Tuning a helical minibinder against a flavodoxin-like protein

The starting design was a 67-residue minibinder, two helices and a short tail, modelled against a flavodoxin-like domain-containing protein from Streptomycetaceae. Its second helix lay across several target loops and helices and supplied most of the interface, with the first helix and the tail adding to it. All structures and binding changes here came from computational prediction, and none was measured at the bench.

Target sequence: MTSVLVGYATAHGSTRSIAERIAARLSDGGLRAVTRPLEALTAADLDAYDAYVIGSAVHDMAWLPEARRFTDAHGAALARHPLWIFSVGMADAVPGPRDRVAALEERKITGKFVERLHPRGRRLFSGVIAPEHLTVPGRLKMKAMGIRYGDYRDWDAVDAWAAEITAALGSAEAA

Starting binder: MSLRRMIRDARMVAEYRRLKAKYLRVEAAGDLSDAGLRELDRANVEFRVFAFDALNEMPPTLFKGAR

Folding the sequences together gives this model.
């Protein structure tokens, strides 16, 4: 049974919920999937699994500092394994379809540092935007821009991506 | 807060609103011709590229705990 570690860095829980959903769907697909916060991982964990899914919440166009420290410290190990990368932001709070820009948006967040990890796939999801997540000036900016609070998680998109990961790992396993 | 930053931020909000209004107007026109669909696609891409940068880069910092 192919094992997958789904590692995450979260500020308010949205990224954890998405990581848990991915792990649940990978397990439904016949893989052994577990979730861990990135800050709890050791070097030994990066050789204990067959594949890795690593993700972070996005603040100000960037992964959380602990997620960046993790990839900086463990990049070589991550690059030796099948790897998928996800980010959780607020792009779906802006009206209009994302299909023409989704890859550009994701690349602005992860930039060049993710390319050196040789991920097999990368995705930008949206999380939950609540006023308690923001500073008072941040709430004023949201109001000025007319952006509504709410749950922007797209579970169909998350499930579809987990199915892609399962298929990619199942093909290698069947071979 | 410096005057330059205040002016830049105000210009960014104004441009965001301008591009949003343009996109929504083109969408509401509902022109399904090839030219109409290209105009809608162009307006959407222009708006979303700007909006993504404005939302994530324009001060003030949105999220608690950002430094």

In the middle of the interface, binder Arg48 hydrogen bonded to the target backbone at Ala91, Val94, Pro95 and Gly96 and formed a salt bridge with target Glu105. Binder Phe52 sat against a patch including target Ile109 and Leu124, while binder Leu55 met the target's Met90, Met145 and Ile147. The binder's Asp41 and Asp53 paired with the target's Arg100 and Lys108, respectively. Further along, binder Leu62 and Lys64 made backbone hydrogen bonds with target Thr135 and His133.

Each round mutated the binder and compared it with the reference, meaning the best design so far.

Round 1 changed Tyr23 to Met and Asp53 to Tyr, and the pair came out behind in the prediction. Position 23 shifted from target Gly96 to Pro95. Tyr53 gave up the salt bridge to target Lys108 without finding a lasting partner, and binder Phe52 lost touch with that lysine too. The missing charge pair is a plausible cause, though neither mutation was tested alone.

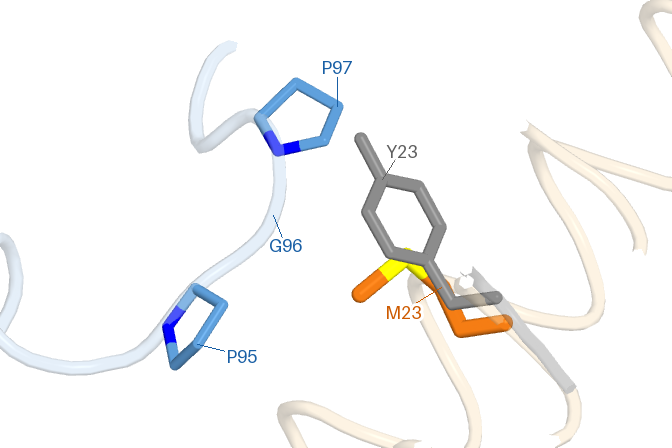
Tyr23 to Met, with the old side chain in gray, the new one in orange, and target Pro95, Gly96 and Pro97 in blue. These views use one predicted model apiece and draw its polar contacts as dashes; a bond that most other predictions lack is treated as absent in the text.

In round 2, Leu55 to Tyr was expected to hurt binding. The tyrosine still reached target Met90 and Ile147, but lost the leucine's contact with target Met145 and its backbone hydrogen bond to target Lys141. A larger, flat ring with a polar tip probably fitted this greasy patch less well than leucine did.

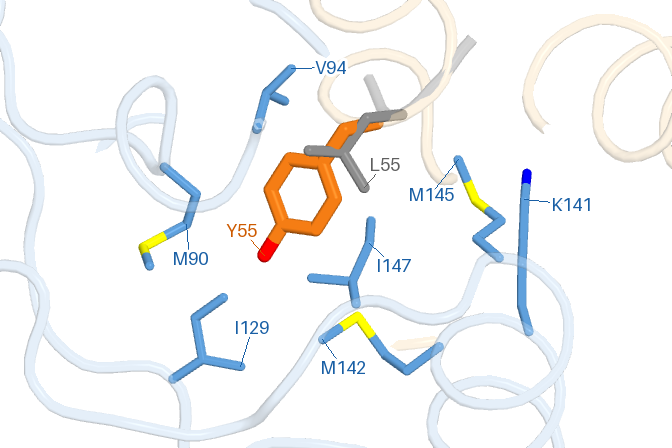
Leu55 to Tyr among target residues including Met90, Lys141, Met145 and Ile147.

Round 3 combined Val49 to Asp with Met58 to Arg and finished level with the reference. Where the valine had only grazed the target, Asp49 made a salt bridge with target Lys108. Arg58, however, lost the methionine's packing and backbone hydrogen bond with target Lys141, perhaps because the positive charges repelled. A gain and a loss may have cancelled.

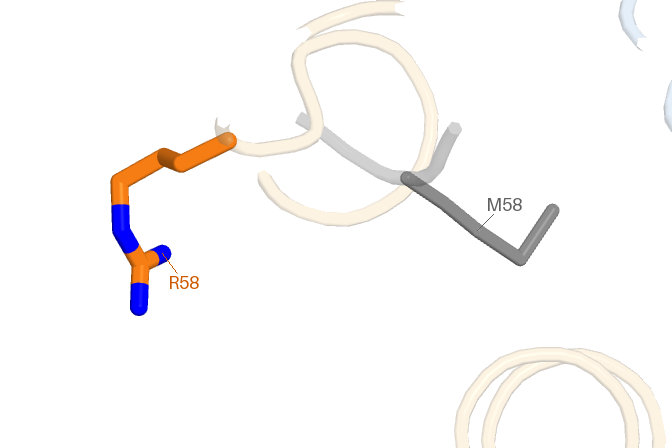
Met58 to Arg, with the old binder overlaid on the new pose and no target residue near enough to draw.

Asp41 to Glu and Asn56 to Tyr, in round 4, left the prediction about where it was. Glu41 kept the salt bridge to target Arg100. Asn56 had rested on target Met61, and the tyrosine extended that to target Val58, Gly89 and Met90, with hydrogen bonds to the target backbone at Met61, Met90 and Ala91. The larger footprint brought the pair no net benefit.

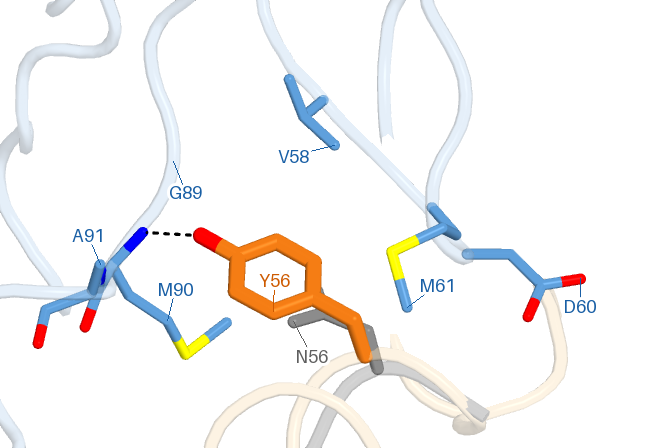
Asn56 to Tyr beside target Val58, Met61, Gly89, Met90 and Ala91.

Round 5 tried Pro60 to Asp with Thr61 to Ser, and predicted binding was essentially unchanged. Position 60 exchanged packing against target Pro137 for a hydrogen bond to target His59. Ser61 kept the hydrogen bond to target Thr135, which makes sense for a bond formed by the binder's main chain.

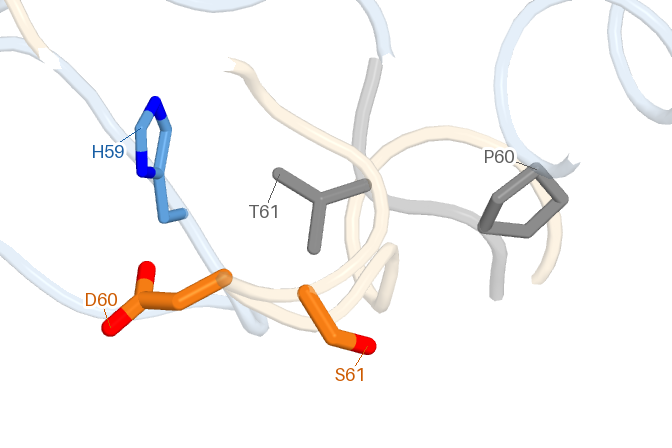
Pro60 to Asp and Thr61 to Ser with target His59, the old binder overlaid on the new pose.

In round 6, Tyr16 to Leu and Phe63 to Tyr also came out even. Leucine covered target Met145 as the tyrosine had, suggesting that this contact did not require a ring. Tyr63 stayed against target His59 and Leu134 but left Met90. The starting design remained the reference.

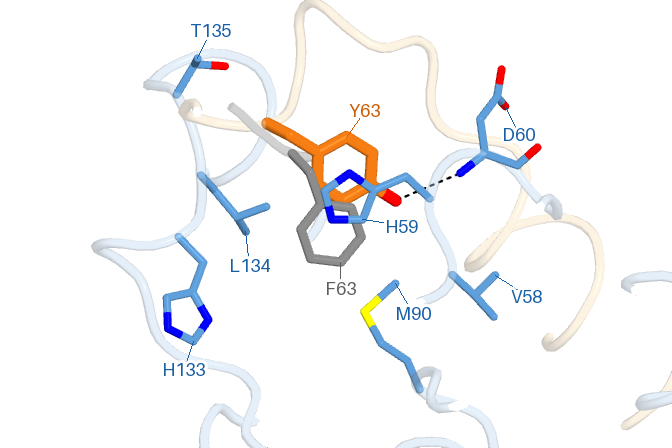
Phe63 to Tyr near target His59, Met90, His133 and Leu134.

Round 7 changed Val13 to His and Phe47 to His, and the variant fell far behind in the prediction. Val13 had touched target Ala144, and Phe47 had covered target Val94 and Pro95. The variant could not be placed reliably, so there were no new contacts to interpret. Polar histidines may have been poor partners for these nonpolar surfaces, but the blame cannot be divided between them.

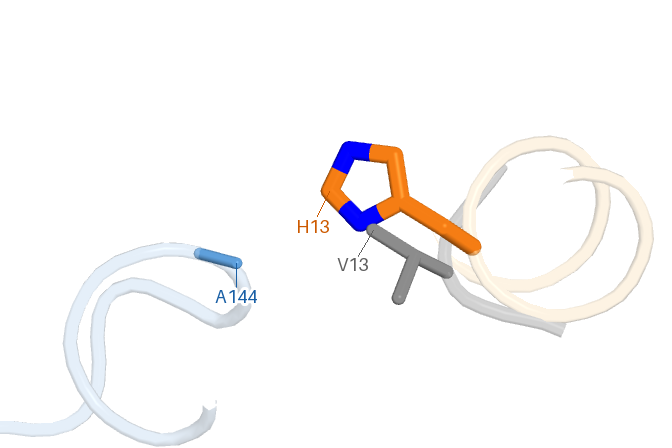
Val13 to His beside target Ala144, with the variant overlaid on the earlier design's pose.

Ala51 to Trp and Leu62 to Asn, tested in round 8, were expected to hurt. The alanine had touched only target Val94, whereas the tryptophan also reached target Met90, Met145 and Ile147. Those were the partners of binder Leu55, which lost its Ile147 contact, so crowding is one possible explanation. Asn62 kept the backbone pairing with target Thr135 and hydrogen bonded to target Asp60, but no longer leaned on target Lys141.

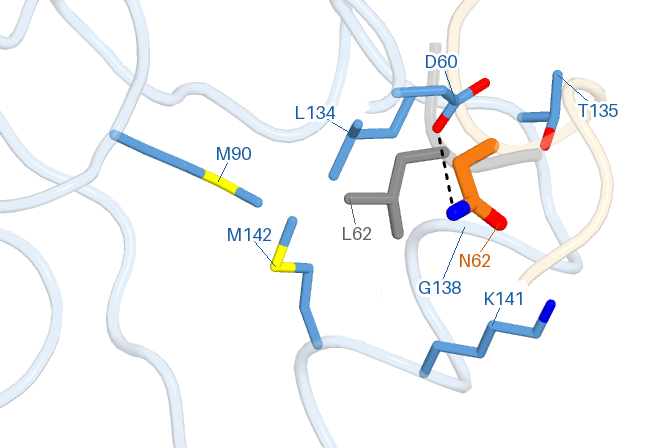
Leu62 to Asn among target Asp60, Thr135, Gly138 and Lys141.

Round 9 changed Val49 to Thr, which came out ahead in the prediction. Like the valine, the threonine only brushed target Val101 and Lys108. A hydroxyl may suit this lightly covered spot near a lysine, although the charged Asp49 had brought no net gain in its pairing. Elsewhere, binder Glu57 gained a backbone hydrogen bond to target Lys141, and the end of the tail reached target Ala11. The local contacts did not really explain the result. The Thr49 design became the reference.

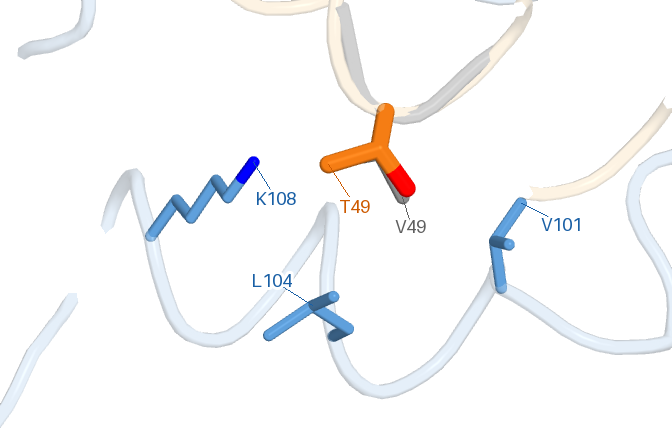
Val49 to Thr beside target Val101, Leu104 and Lys108.

In round 10, Lys64 to Glu with Arg67 to His came out behind the new reference. Lys64 had sat near the like charge of target Arg139, but it also lay along target His133, Leu134 and Thr135 and paired with the His133 backbone. Glu64 left that site and only skimmed target Thr10, Ala11 and His12, while His67 lost the backbone pairing with target Ala11. Any relief of repulsion seems to have been outweighed by dislodging the tail.

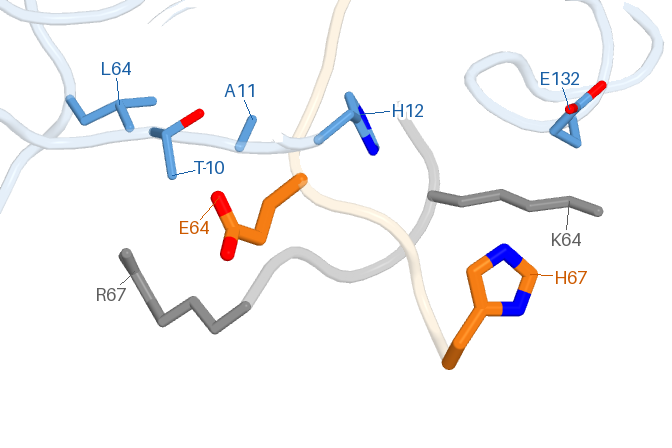
Lys64 to Glu and Arg67 to His near target Thr10, Ala11, His12 and Glu132, with the old binder overlaid on the new pose.

Round 11 paired Leu55 to Ala with Asn56 to Tyr, a combination expected to hurt. Tyr56 made much the same broad contacts as in round 4, but Ala55 hardly reached the target's Met90, Met145 and Ile147, which the leucine had covered. Since the tyrosine had been tolerated earlier, albeit in another background, the shortened side chain at 55 is the likelier cause. Together with round 2, this suggested a site well matched to leucine's size and shape.

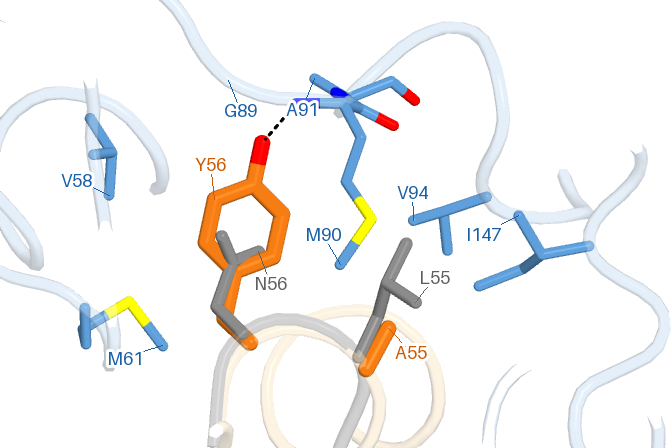
Leu55 to Ala and Asn56 to Tyr with target Val58, Met61, Met90, Ala91 and Ile147.

Val26 to Ala and Pro59 to Ala, in round 12, were expected to help. Position 26 had no persistent target contact before or after. Ala59 settled against target Asp60, which the proline had only grazed, and binder Asp9 and Val13 picked up target Lys141, the aspartate through a salt bridge. Proline restricts the backbone and lacks an amide hydrogen, so replacing it may have relaxed the end of the second helix, though a contribution from Ala26 cannot be excluded. Both alanines joined Thr49 in the reference.

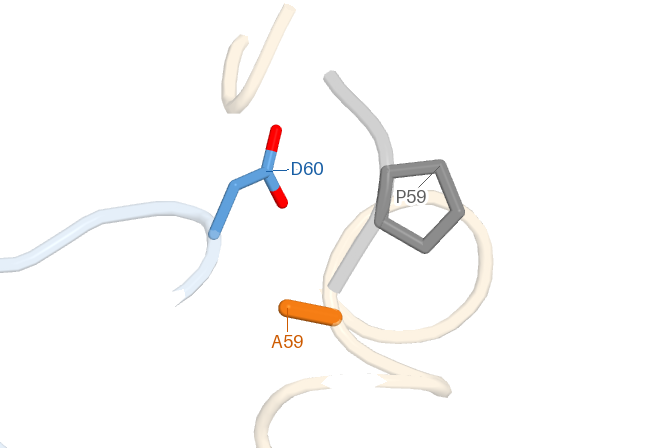
Pro59 to Ala beside target Asp60, with the old binder overlaid on the new pose.

Round 13 changed Arg17 to Tyr and came out far behind in the prediction. The arginine had rested on target Ala144 and hydrogen bonded to its backbone. Tyrosine kept these interactions and added bonds to the target backbone at Met145 and Gly146. Its neighbours lost ground, however: binder Val13 came off target Lys141 and Met145, and binder Tyr16 came off target Ile147. The ring may have gained its own contacts by unseating this part of the first helix.

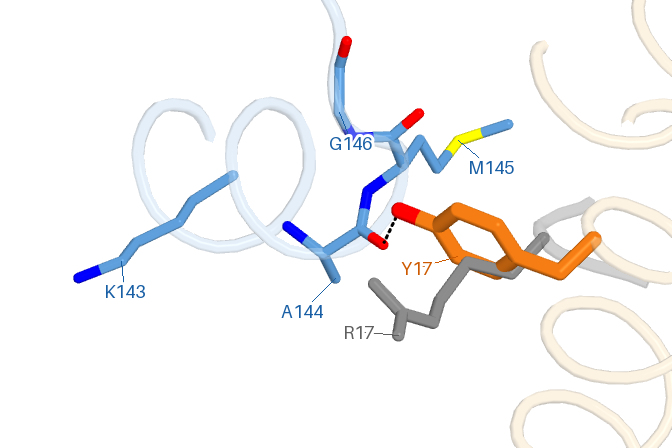
Arg17 to Tyr beside target Lys143, Ala144, Met145 and Gly146.

In round 14, Val45 to Ala made no appreciable difference to the prediction. The valine had lain against target Arg100 and Val101, and the alanine held on to neither, so that packing apparently contributed little. The reference kept Val45.

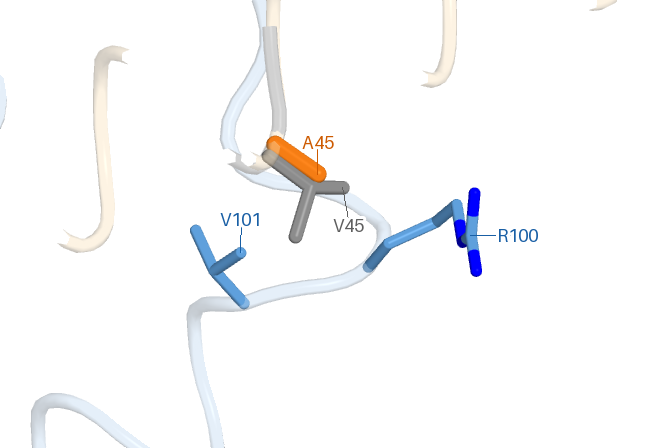
Val45 to Ala with target Arg100 and Val101.

Arg17 to Gln and Arg48 to Tyr, in round 15, were expected to hurt a great deal. Gln17 kept the hydrogen bond to the backbone of target Ala144. Tyr48 still lay along the target loop and bonded to its Ala91, but lost the hydrogen bonds to target Val94, Pro95 and Gly96 and the salt bridge to target Glu105. Arginine can donate to several carbonyls while pairing with an acid, which a hydroxyl cannot do. That points to position 48, although the other mutation may have shared the cost.

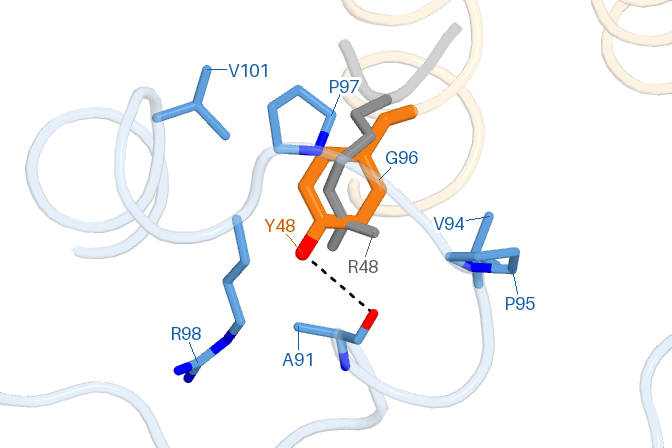
Arg48 to Tyr with target Ala91, Val101 and the loop from Val94 to Arg98.

Round 16 brought Met12 to Leu and Val13 to Ile, and the variant came out ahead in the prediction. Neither residue at position 12 made lasting contact with the target, and Ile13 met the same target Lys141 and Met145 as the valine had. Isoleucine's extra carbon might have filled the space more snugly, or leucine might have steadied the helix, but the contacts did not settle the question. Both mutations were carried forward.

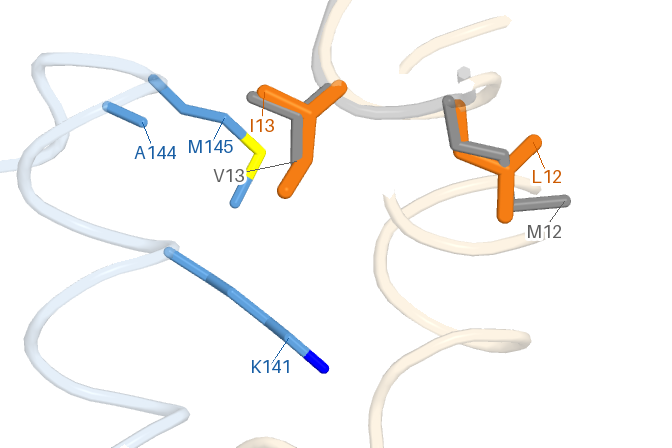
Met12 to Leu and Val13 to Ile near target Lys141, Ala144 and Met145.

In round 17, Asp9 to Asn and Tyr16 to Pro put the design far behind in the prediction. Asp9 had formed a salt bridge with target Lys141, and Tyr16 had covered target Met145 and Ile147. No trustworthy binding arrangement emerged for the variant. A proline within the first helix probably disrupted it, and removing the charge at position 9 may have added to the damage.

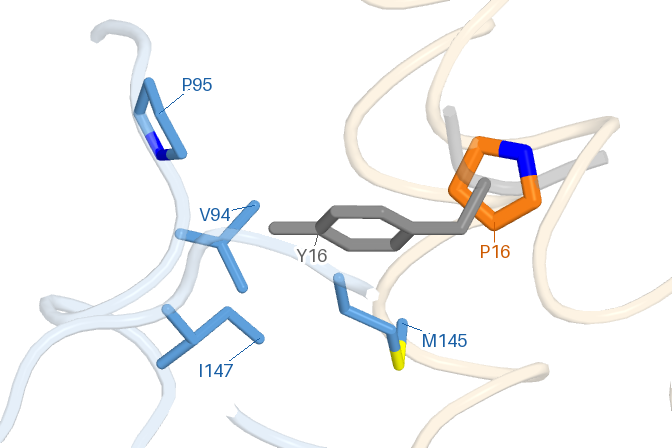
Tyr16 to Pro with target Val94, Pro95, Met145 and Ile147.

Round 18 combined Asp41 to Gln with Ala51 to Ile, which was expected to hurt badly. Gln41 still touched target Arg100 but could not form the salt bridge. Ile51 stayed on target Val94, while binder Leu55 lost target Met145 and binder Tyr16 lost target Ile147. Either the missing charge or the extra bulk could have been responsible, and the disturbance of Leu55 echoed round 8.

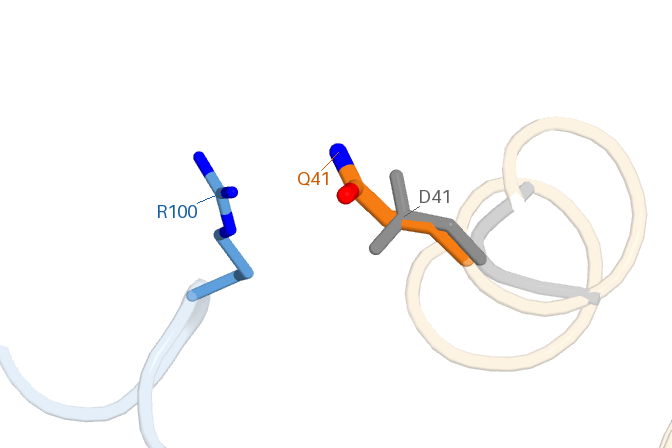
Asp41 to Gln beside target Arg100.

The best design overall was the one from round 16, carrying Met12 to Leu, Val13 to Ile, Val26 to Ala, Val49 to Thr and Pro59 to Ala. It came out far ahead of the starting design in the prediction, with a confidently modelled interface.

Final binder: MSLRRMIRDARLIAEYRRLKAKYLRAEAAGDLSDAGLRELDRANVEFRTFAFDALNEMAPTLFKGAR

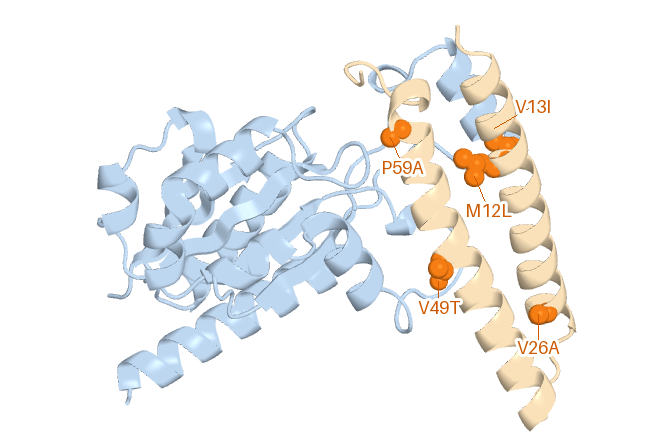
The whole final complex, with the target in pale blue, the binder in pale orange and the side chains that differ from the start as orange spheres.

For this target, the predictions favor a binder that keeps arginine at 48 to engage the target's Val94 to Gly96 backbone and Glu105, and leucine at 55 against the target's Met90, Met145 and Ile147. Arginine is strongly preferred to tyrosine at 17. On the less direct evidence of paired mutations, they also favor nonpolar side chains at 13 and 47, a small residue at 51, and acids at 9, 41 and 53 facing target Lys141, Arg100 and Lys108. The same goes for binder Leu62 and Lys64 along target His133 to Thr135. Binder Phe52 remained in the interface but was never varied.

The predicted gains came from modest substitutions around that core: threonine at 49, alanines at 26 and 59 together, and leucine at 12 with isoleucine at 13. Positions 45, 56, 60, 61 and 63 appeared tolerant of the changes tried. The predictions argue against proline within the first helix, histidines on the nonpolar contacts, charge reversal at 64, and larger side chains that add contacts of their own while displacing their neighbours.